Mutations in a minibinder against a polymerase beta nucleotidyltransferase domain-containing protein

The target was a polymerase beta nucleotidyltransferase domain-containing protein from Bacteroidota.

Target sequence: MKYGYPKDKSLKSLFLQVKIKAMLHNDIQKFLPDIKILLMRHKIKEAYVFGSAITRDFTDTSDIDLIVNLQDNIDPVEAGGHLWDLQEELEDLFKRHIDLITERSLKNPYFIEEINRTKVRIYG

Starting binder sequence: QKYDIYPGYFNKKGNSYVFILEDEKKGEKYEFVIKNGKAYYIPGKNIIELTKEEFIELLEKIVEEQRQ

Modelled complex:
């Protein structure tokens, strides 16, 4: 059935998971459970993939671009440690370079608009 | 107290990003380039290479000074 989103949370979650599979390269999709564990462990409230990983240009050597937003009111020292460890753990998981940024770090309004139009939510 | 992480502008081709600790009360920013398992703190003309432990210790000192 292709009409409307179901109102039940279980079915809505399933439709979202199908959308994620259609938009993300398989090399990223296969690690989603592991990524979610790492994100939760490091107090991330939401995360997105953007850049080449959501396009046909993605290759075995492409970087993976992630936006992560920490939970509110995390102590700054704790944040530094979490982000350091998260980057290392994601690079170890993917065996690739990870470009890890926060939404607060984005300053160019045209880049922000492009990212917001194309990014894919993977957590939160 | 606020903080942000940016990808290293000069290091998007490598494994680096910028961590910024911001003290909005004093209008001060502390920027660190994180690259290849090290942090680089650049106050003025000097470049200070830090291990992860030294990076965390410096953040602790900065935050303690901000509370005073």

All structures and binding changes reported here came from a computer model's assessment of each variant's interface, not from measurement.

1. The binder mutations K2->Y and I5->H were together predicted to weaken binding. Neither K2, in a loop, nor I5, in the first strand, had kept in regular touch with the target. The new tyrosine rested against target N108, the histidine found no lasting partner, and the binder shifted its position. An added contact thus did not make a better interface, and the starting design remained the parent sequence.

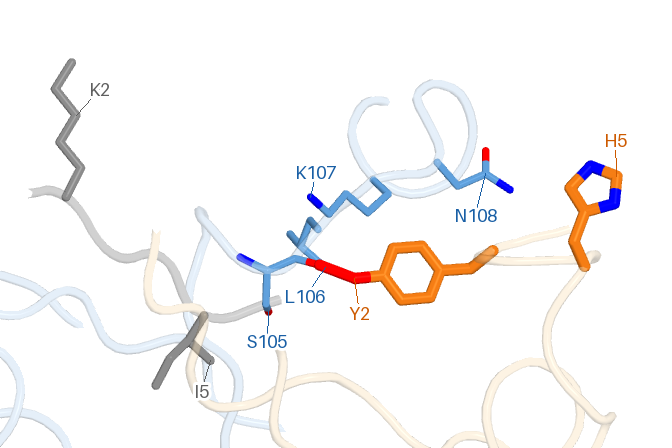
K2->Y and I5->H near target S105, L106, K107 and N108, with the old binder laid onto the new pose, old side chains in gray, new ones in orange and target residues in blue. Each close-up shows one of several predicted models, with close polar atoms joined by dashes; only those that persist from model to model count as bonds in the text.

2. With V63->W and R67->Y, both in the binder's helix, predicted binding was much weaker. V63 had fitted against target P76 and V77, and R67 had formed a salt bridge with target D75. The mutant could not be placed reliably on the target. Crowding by the large indole and loss of the charge pair were both plausible causes, but their effects could not be separated.

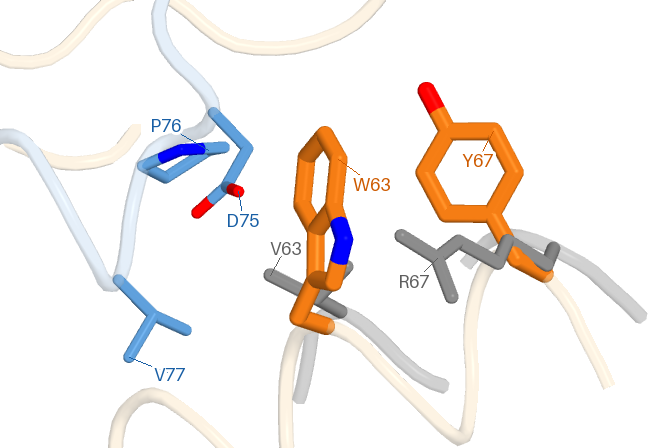
V63->W and R67->Y beside target D75, P76 and V77.

3. Combining Y3->E in the first strand with I34->G in the third was computed to be unfavorable. In the parent sequence, Y3 lay against target P76 and I34 against target W84. No dependable arrangement emerged for the mutant. Each mutation probably gave up a nonpolar contact, one by substituting a charge for a ring and the other by removing the side chain altogether.

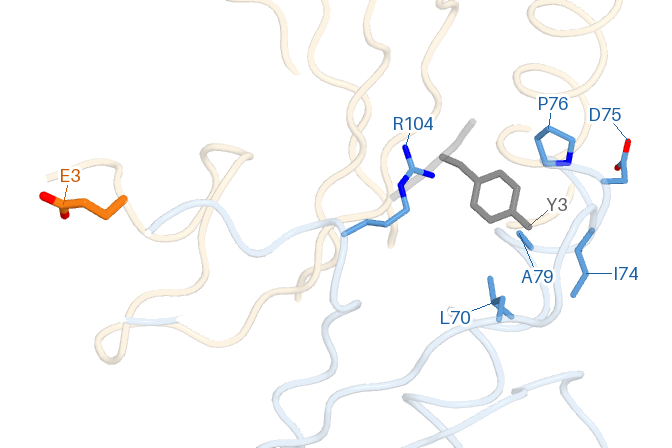
Y3->E near target I74, D75, P76 and A79, with the mutant laid onto the parent's pose.

4. The single mutation E22->A, in the second strand, was predicted to weaken binding. Neither glutamate nor alanine made a persistent contact with the target, and elsewhere binder F10 actually gained one with target F111. The contacts did not explain the result.

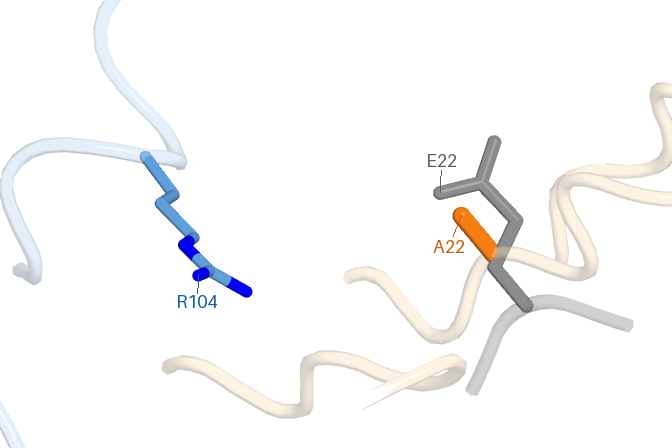
E22->A with target R104 nearby.

5. Predicted binding fell sharply with K52->L in the helix. The lysine had done two jobs, lying against target W84 and pairing its charge with target D85, whereas the mutant had no well-defined place on the target. Leucine can offer hydrocarbon to a tryptophan ring but cannot form a salt bridge, which suggested that this site needed the positive tip as well as the long nonpolar stem.

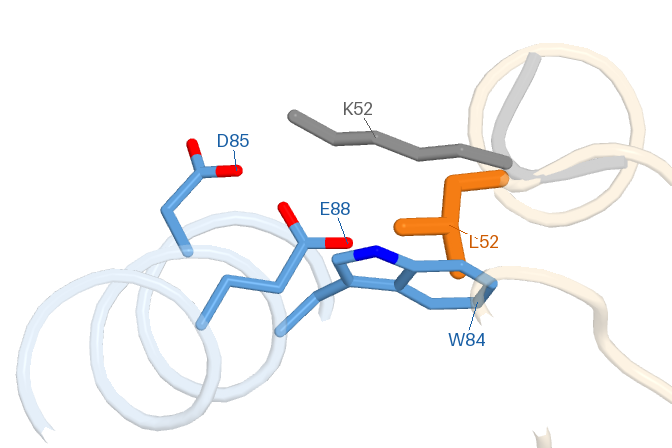
K52->L near target W84, D85 and E88, with the mutant superimposed on the parent's pose.

6. The mutant carrying Y17->L in the second strand and E60->K in the helix had stronger predicted binding. Y17 had touched target Q87 and made a hydrogen bond to the backbone of target W84. Leucine kept the Q87 contact without the hydrogen bond, while lysine at position 60 leaned on target V77 just as glutamate had. The hydrogen bond was evidently dispensable, although the gain could not be assigned to either mutation. Both were carried forward in the new parent sequence.

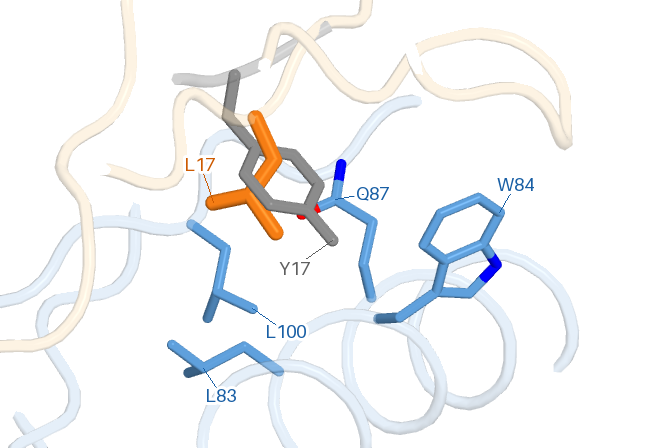
Y17->L among target L83, W84, Q87 and L100.

7. Two adjacent loop mutations, Y9->F and F10->I, were computed to be strongly unfavorable. In the parent sequence, Y9 sat against target S105 and F10 against target L100. Afterward, F9 only grazed S105, and I10 only brushed target I101 and S105. Although both new side chains were hydrophobic, the loop seemed to have lost its close fit, perhaps because shape mattered more here than greasiness.

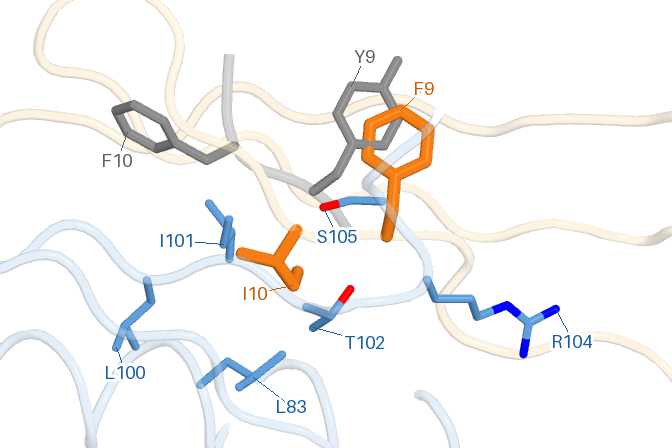
Y9->F and F10->I near target L100, I101, T102 and S105, with the old binder laid onto the new pose.

8. Introducing I56->T and L59->F into the helix made predicted binding far weaker. I56 had been in only marginal contact with target V77 and G81, while L59 had nestled against V77. The modelled complex became too uncertain to show new contacts. A rigid phenyl ring may have been too bulky beside V77, or the polar threonine may have disturbed the helix.

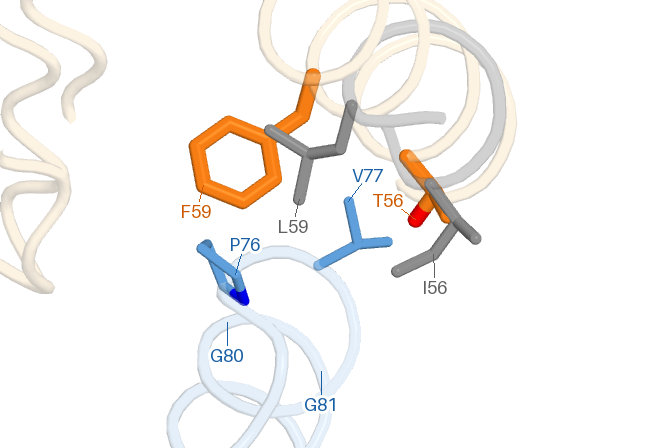
I56->T and L59->F facing target P76, V77, G80 and G81.

9. The pairing of I5->H with L59->F was predicted to weaken binding greatly. In the current parent sequence, I5 lay against target P76 and L59 against target V77, and the mutant again lacked a trustworthy binding mode. Two large losses sharing L59->F cast suspicion on the phenylalanine. However, I5->H had also appeared in an unfavorable mutant, and neither had been tested alone.

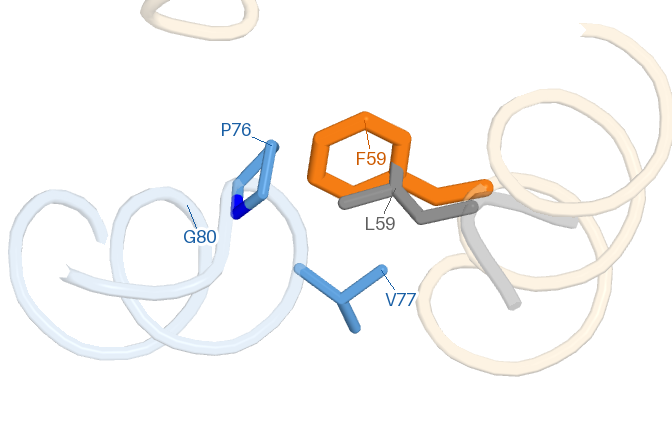
L59->F beside target P76, V77 and G80.

10. Predicted binding was weaker with Y9->F in the loop and L21->F in the second strand. The ring at position 9 moved from target S105 to target I101. L21 had been seated against target P76, but the larger phenylalanine scarcely reached it. Binder P7 gained a backbone hydrogen bond to target T102, which apparently did not offset the other changes. Greater bulk at position 21 had not produced closer packing.

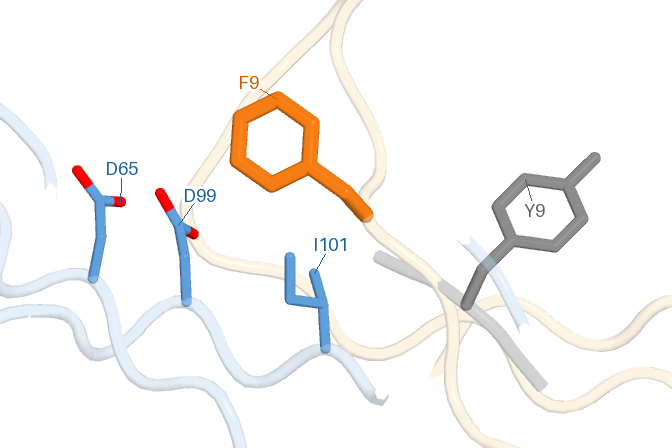
Y9->F near target D65, D99 and I101, with the old binder laid onto the new pose.

11. E28->I, in the third strand, was computed to be unfavorable. Neither side chain engaged the target in any consistent way, so the contacts offered no explanation. An indirect effect on the binder's own fold or charge was possible.

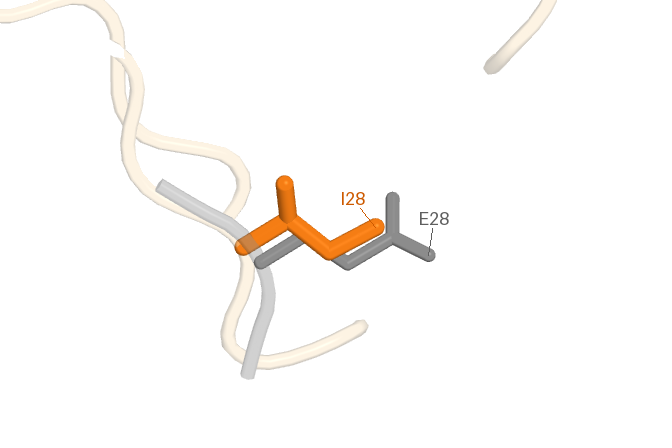
E28->I, with no target residue close enough to be drawn.

12. The mutation F19->L, in the second strand, was predicted to strengthen binding. Phenylalanine had contacted target G80 and L83, and leucine retained only L83. Elsewhere, binder L17 gained a contact with target L100, while binder F55 lost its contact with target G80. The smaller, more flexible side chain may have let the strand settle better against the two target leucines. This mutant became the parent sequence.

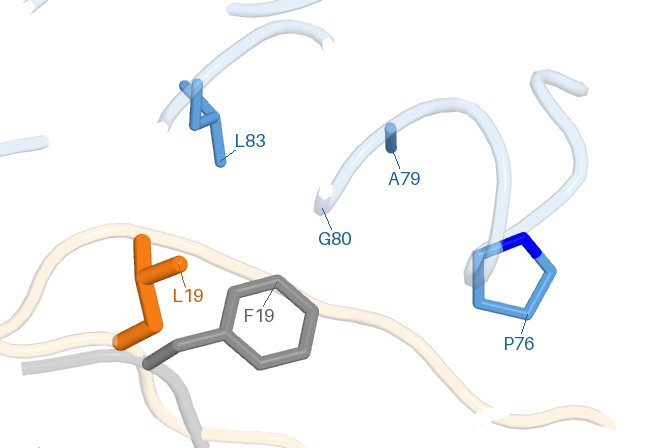
F19->L next to target P76, A79, G80 and L83.

13. Together, G8->S in the loop and V63->T in the helix were computed to be favorable. Serine, like glycine before it, only skimmed target L100, I101 and S105. V63 had rested on target V77, whereas the similarly shaped but more polar threonine lightly touched P76 and V77. These small differences neither accounted for the gain nor showed which mutation produced it. Both were kept in the parent sequence.

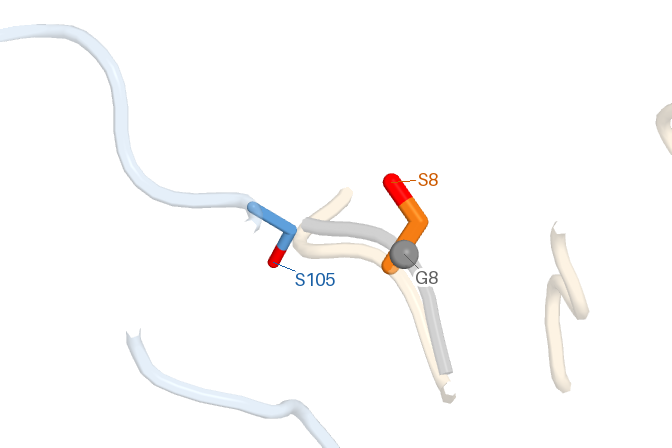
G8->S beside target S105.

14. With L59->V in the helix, predicted binding was weaker. Leucine had contacted target V77, and valine touched both P76 and V77. Binder F55 also regained target G80, but the salt bridge between binder R67 and target D75 disappeared. The shorter, beta-branched side chain may have reseated the helix, buying local packing at the cost of a charge pair two turns away.

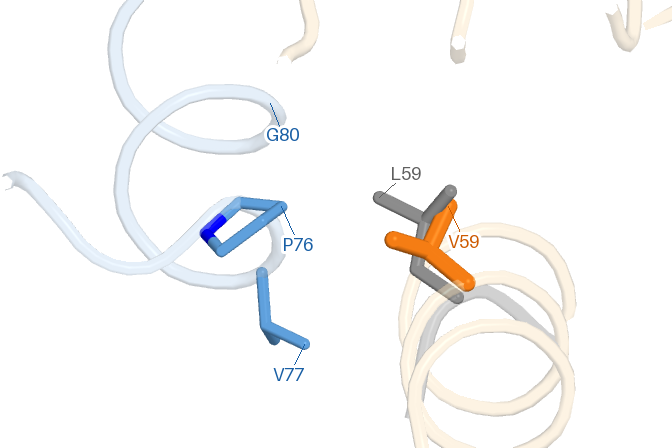
L59->V facing target P76, V77 and G80.

15. Q1->H at the amino terminus and K60->Y in the helix left predicted binding essentially unchanged. Q1 had made a hydrogen bond to the backbone of target I74, and histidine instead bonded to the backbone of target N73 and lay against that residue. Tyrosine at position 60 touched target V77, as lysine and glutamate had. Both positions appeared tolerant, and the parent sequence was retained.

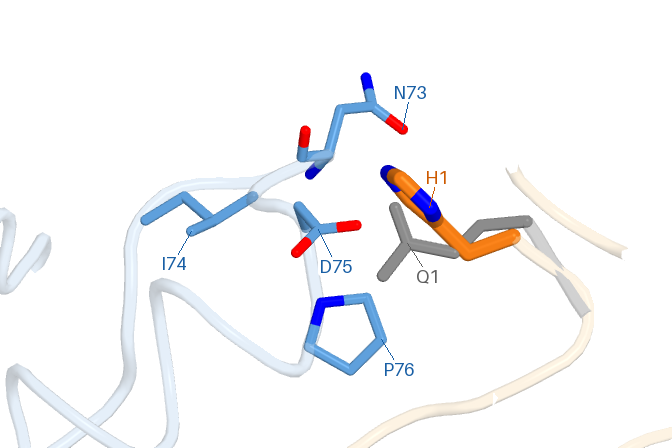
Q1->H near target N73, I74, D75 and P76.

16. A mutant with Y3->R in the first strand and L19->V in the second was predicted to bind much more weakly. Y3 had covered target P76 and L19 had met target L83, but neither replacement held a contact. Binder L17 moved from target L100 to L83, and the backbone hydrogen bond between binder P7 and target T102 was lost. A new salt bridge from binder K12 to target D99 did not compensate. Valine was perhaps too short to reach L83, and arginine a poor substitute for a ring against proline.

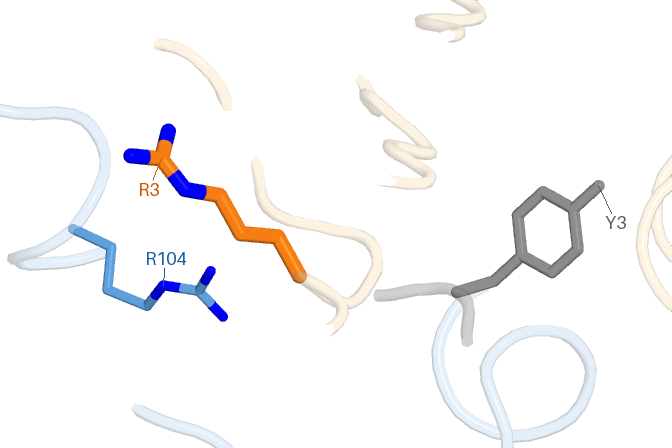
Y3->R near target R104, with the old binder laid onto the new pose.

17. P7->Y in the first strand, combined with K52->M in the helix, was computed to be highly unfavorable. P7 had been tucked among target L83, L100, I101 and T102, with a main-chain hydrogen bond to T102, and K52 had engaged target W84 and D85. The mutant's position on the target was left in doubt. Tyrosine may have overfilled the proline's site, while methionine, like leucine earlier, lacked the charge to pair with D85.

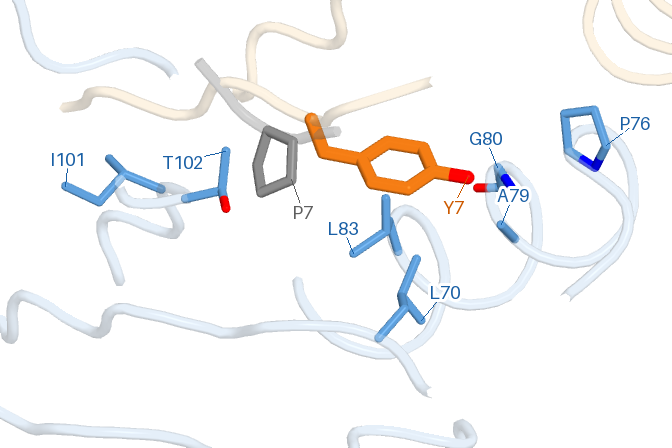
P7->Y among target A79, L83, I101 and T102, with the mutant laid onto the parent's pose.

18. On its own, L59->E in the helix made predicted binding far weaker. Leucine had supplied a hydrophobic partner for target V77, and with glutamate no convincing complex was obtained. Pressing a carboxylate against this nonpolar patch would probably strip it of water without providing a countercharge.

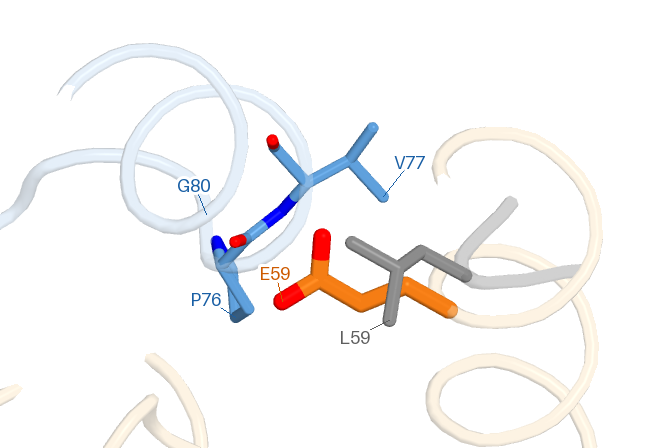
L59->E beside target P76, V77 and G80.

19. The helix mutations K52->E and I56->V were predicted to weaken binding severely. K52 had lain along target W84 and paired with target D85, while I56 had only grazed target V77 and G81. The mutant could not be positioned with any certainty. Repulsion between the new glutamate and D85 was the likelier cause, consistent with the other losses of this lysine, although a contribution from I56->V could not be excluded.

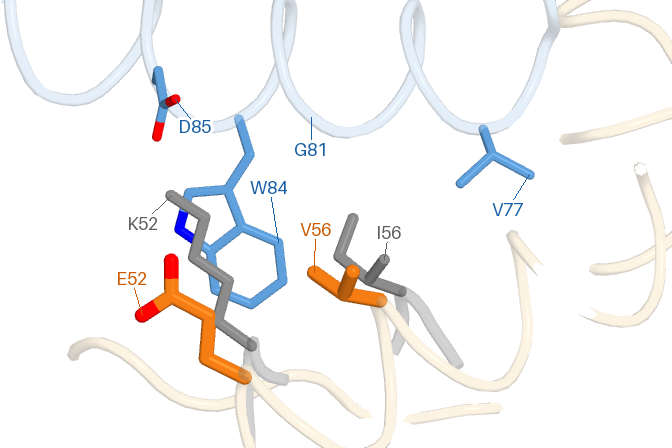
K52->E and I56->V near target V77, G81, W84 and D85, with the mutant superimposed on the parent's pose.

The best design was mutant 13, which carried G8->S, Y17->L, F19->L, E60->K and V63->T. Its predicted binding was far stronger than that of the starting design, and its interface was modelled with confidence.

Final binder sequence: QKYDIYPSYFNKKGNSLVLILEDEKKGEKYEFVIKNGKAYYIPGKNIIELTKEEFIELLKKITEEQRQ

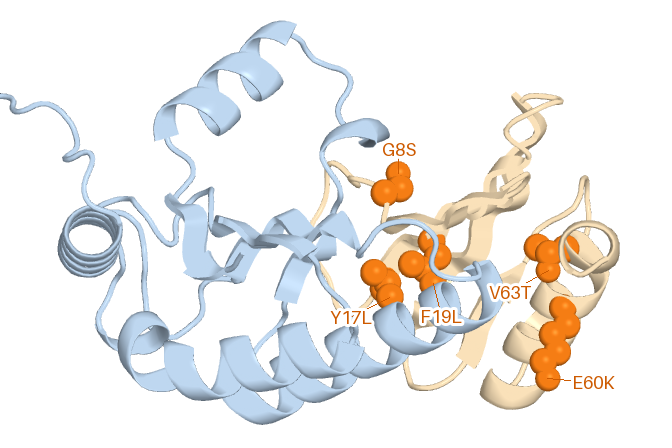
The whole final complex, with the target in pale blue, the binder in pale orange and the side chains that differ from the start as orange spheres.

Overall, the predictions favored closely fitted nonpolar side chains along the target helix from P76 to Q87, flanked by salt bridges. Binder Y3 and I5 covered target P76, L59 met V77, and L19 and L17 reached target L83, Q87 and L100. Leucine was preferred to phenylalanine at binder position 19, and to valine or glutamate at position 59. Binder I34, A39, K52 and F55 surrounded target W84, and position 52 appeared to need a long, positively charged side chain that could also pair with target D85. Binder R67 paired with target D75 at the other end of the helix.

On the neighboring target segment, the favored arrangement set the compact binder P7 against L100, I101 and T102, with a backbone hydrogen bond to T102. Binder Y6 and Y9 supplied aromatic packing alongside it, and the acidic binder D4 and E22 paired with target R104. Binder positions 1 and 60 seemed to allow more freedom.

The predictions argued most directly against removing the positive charge at binder position 52, shortening or charging L59, and replacing E22 or E28 with the nonpolar residues tried. With less certainty, because the mutations came in pairs, they also disfavored a charge at position 3, trimming positions 19 or 34 to valine or glycine respectively, altering the Y9 and F10 pair, and placing large rings at positions 7, 21, 59 or 63.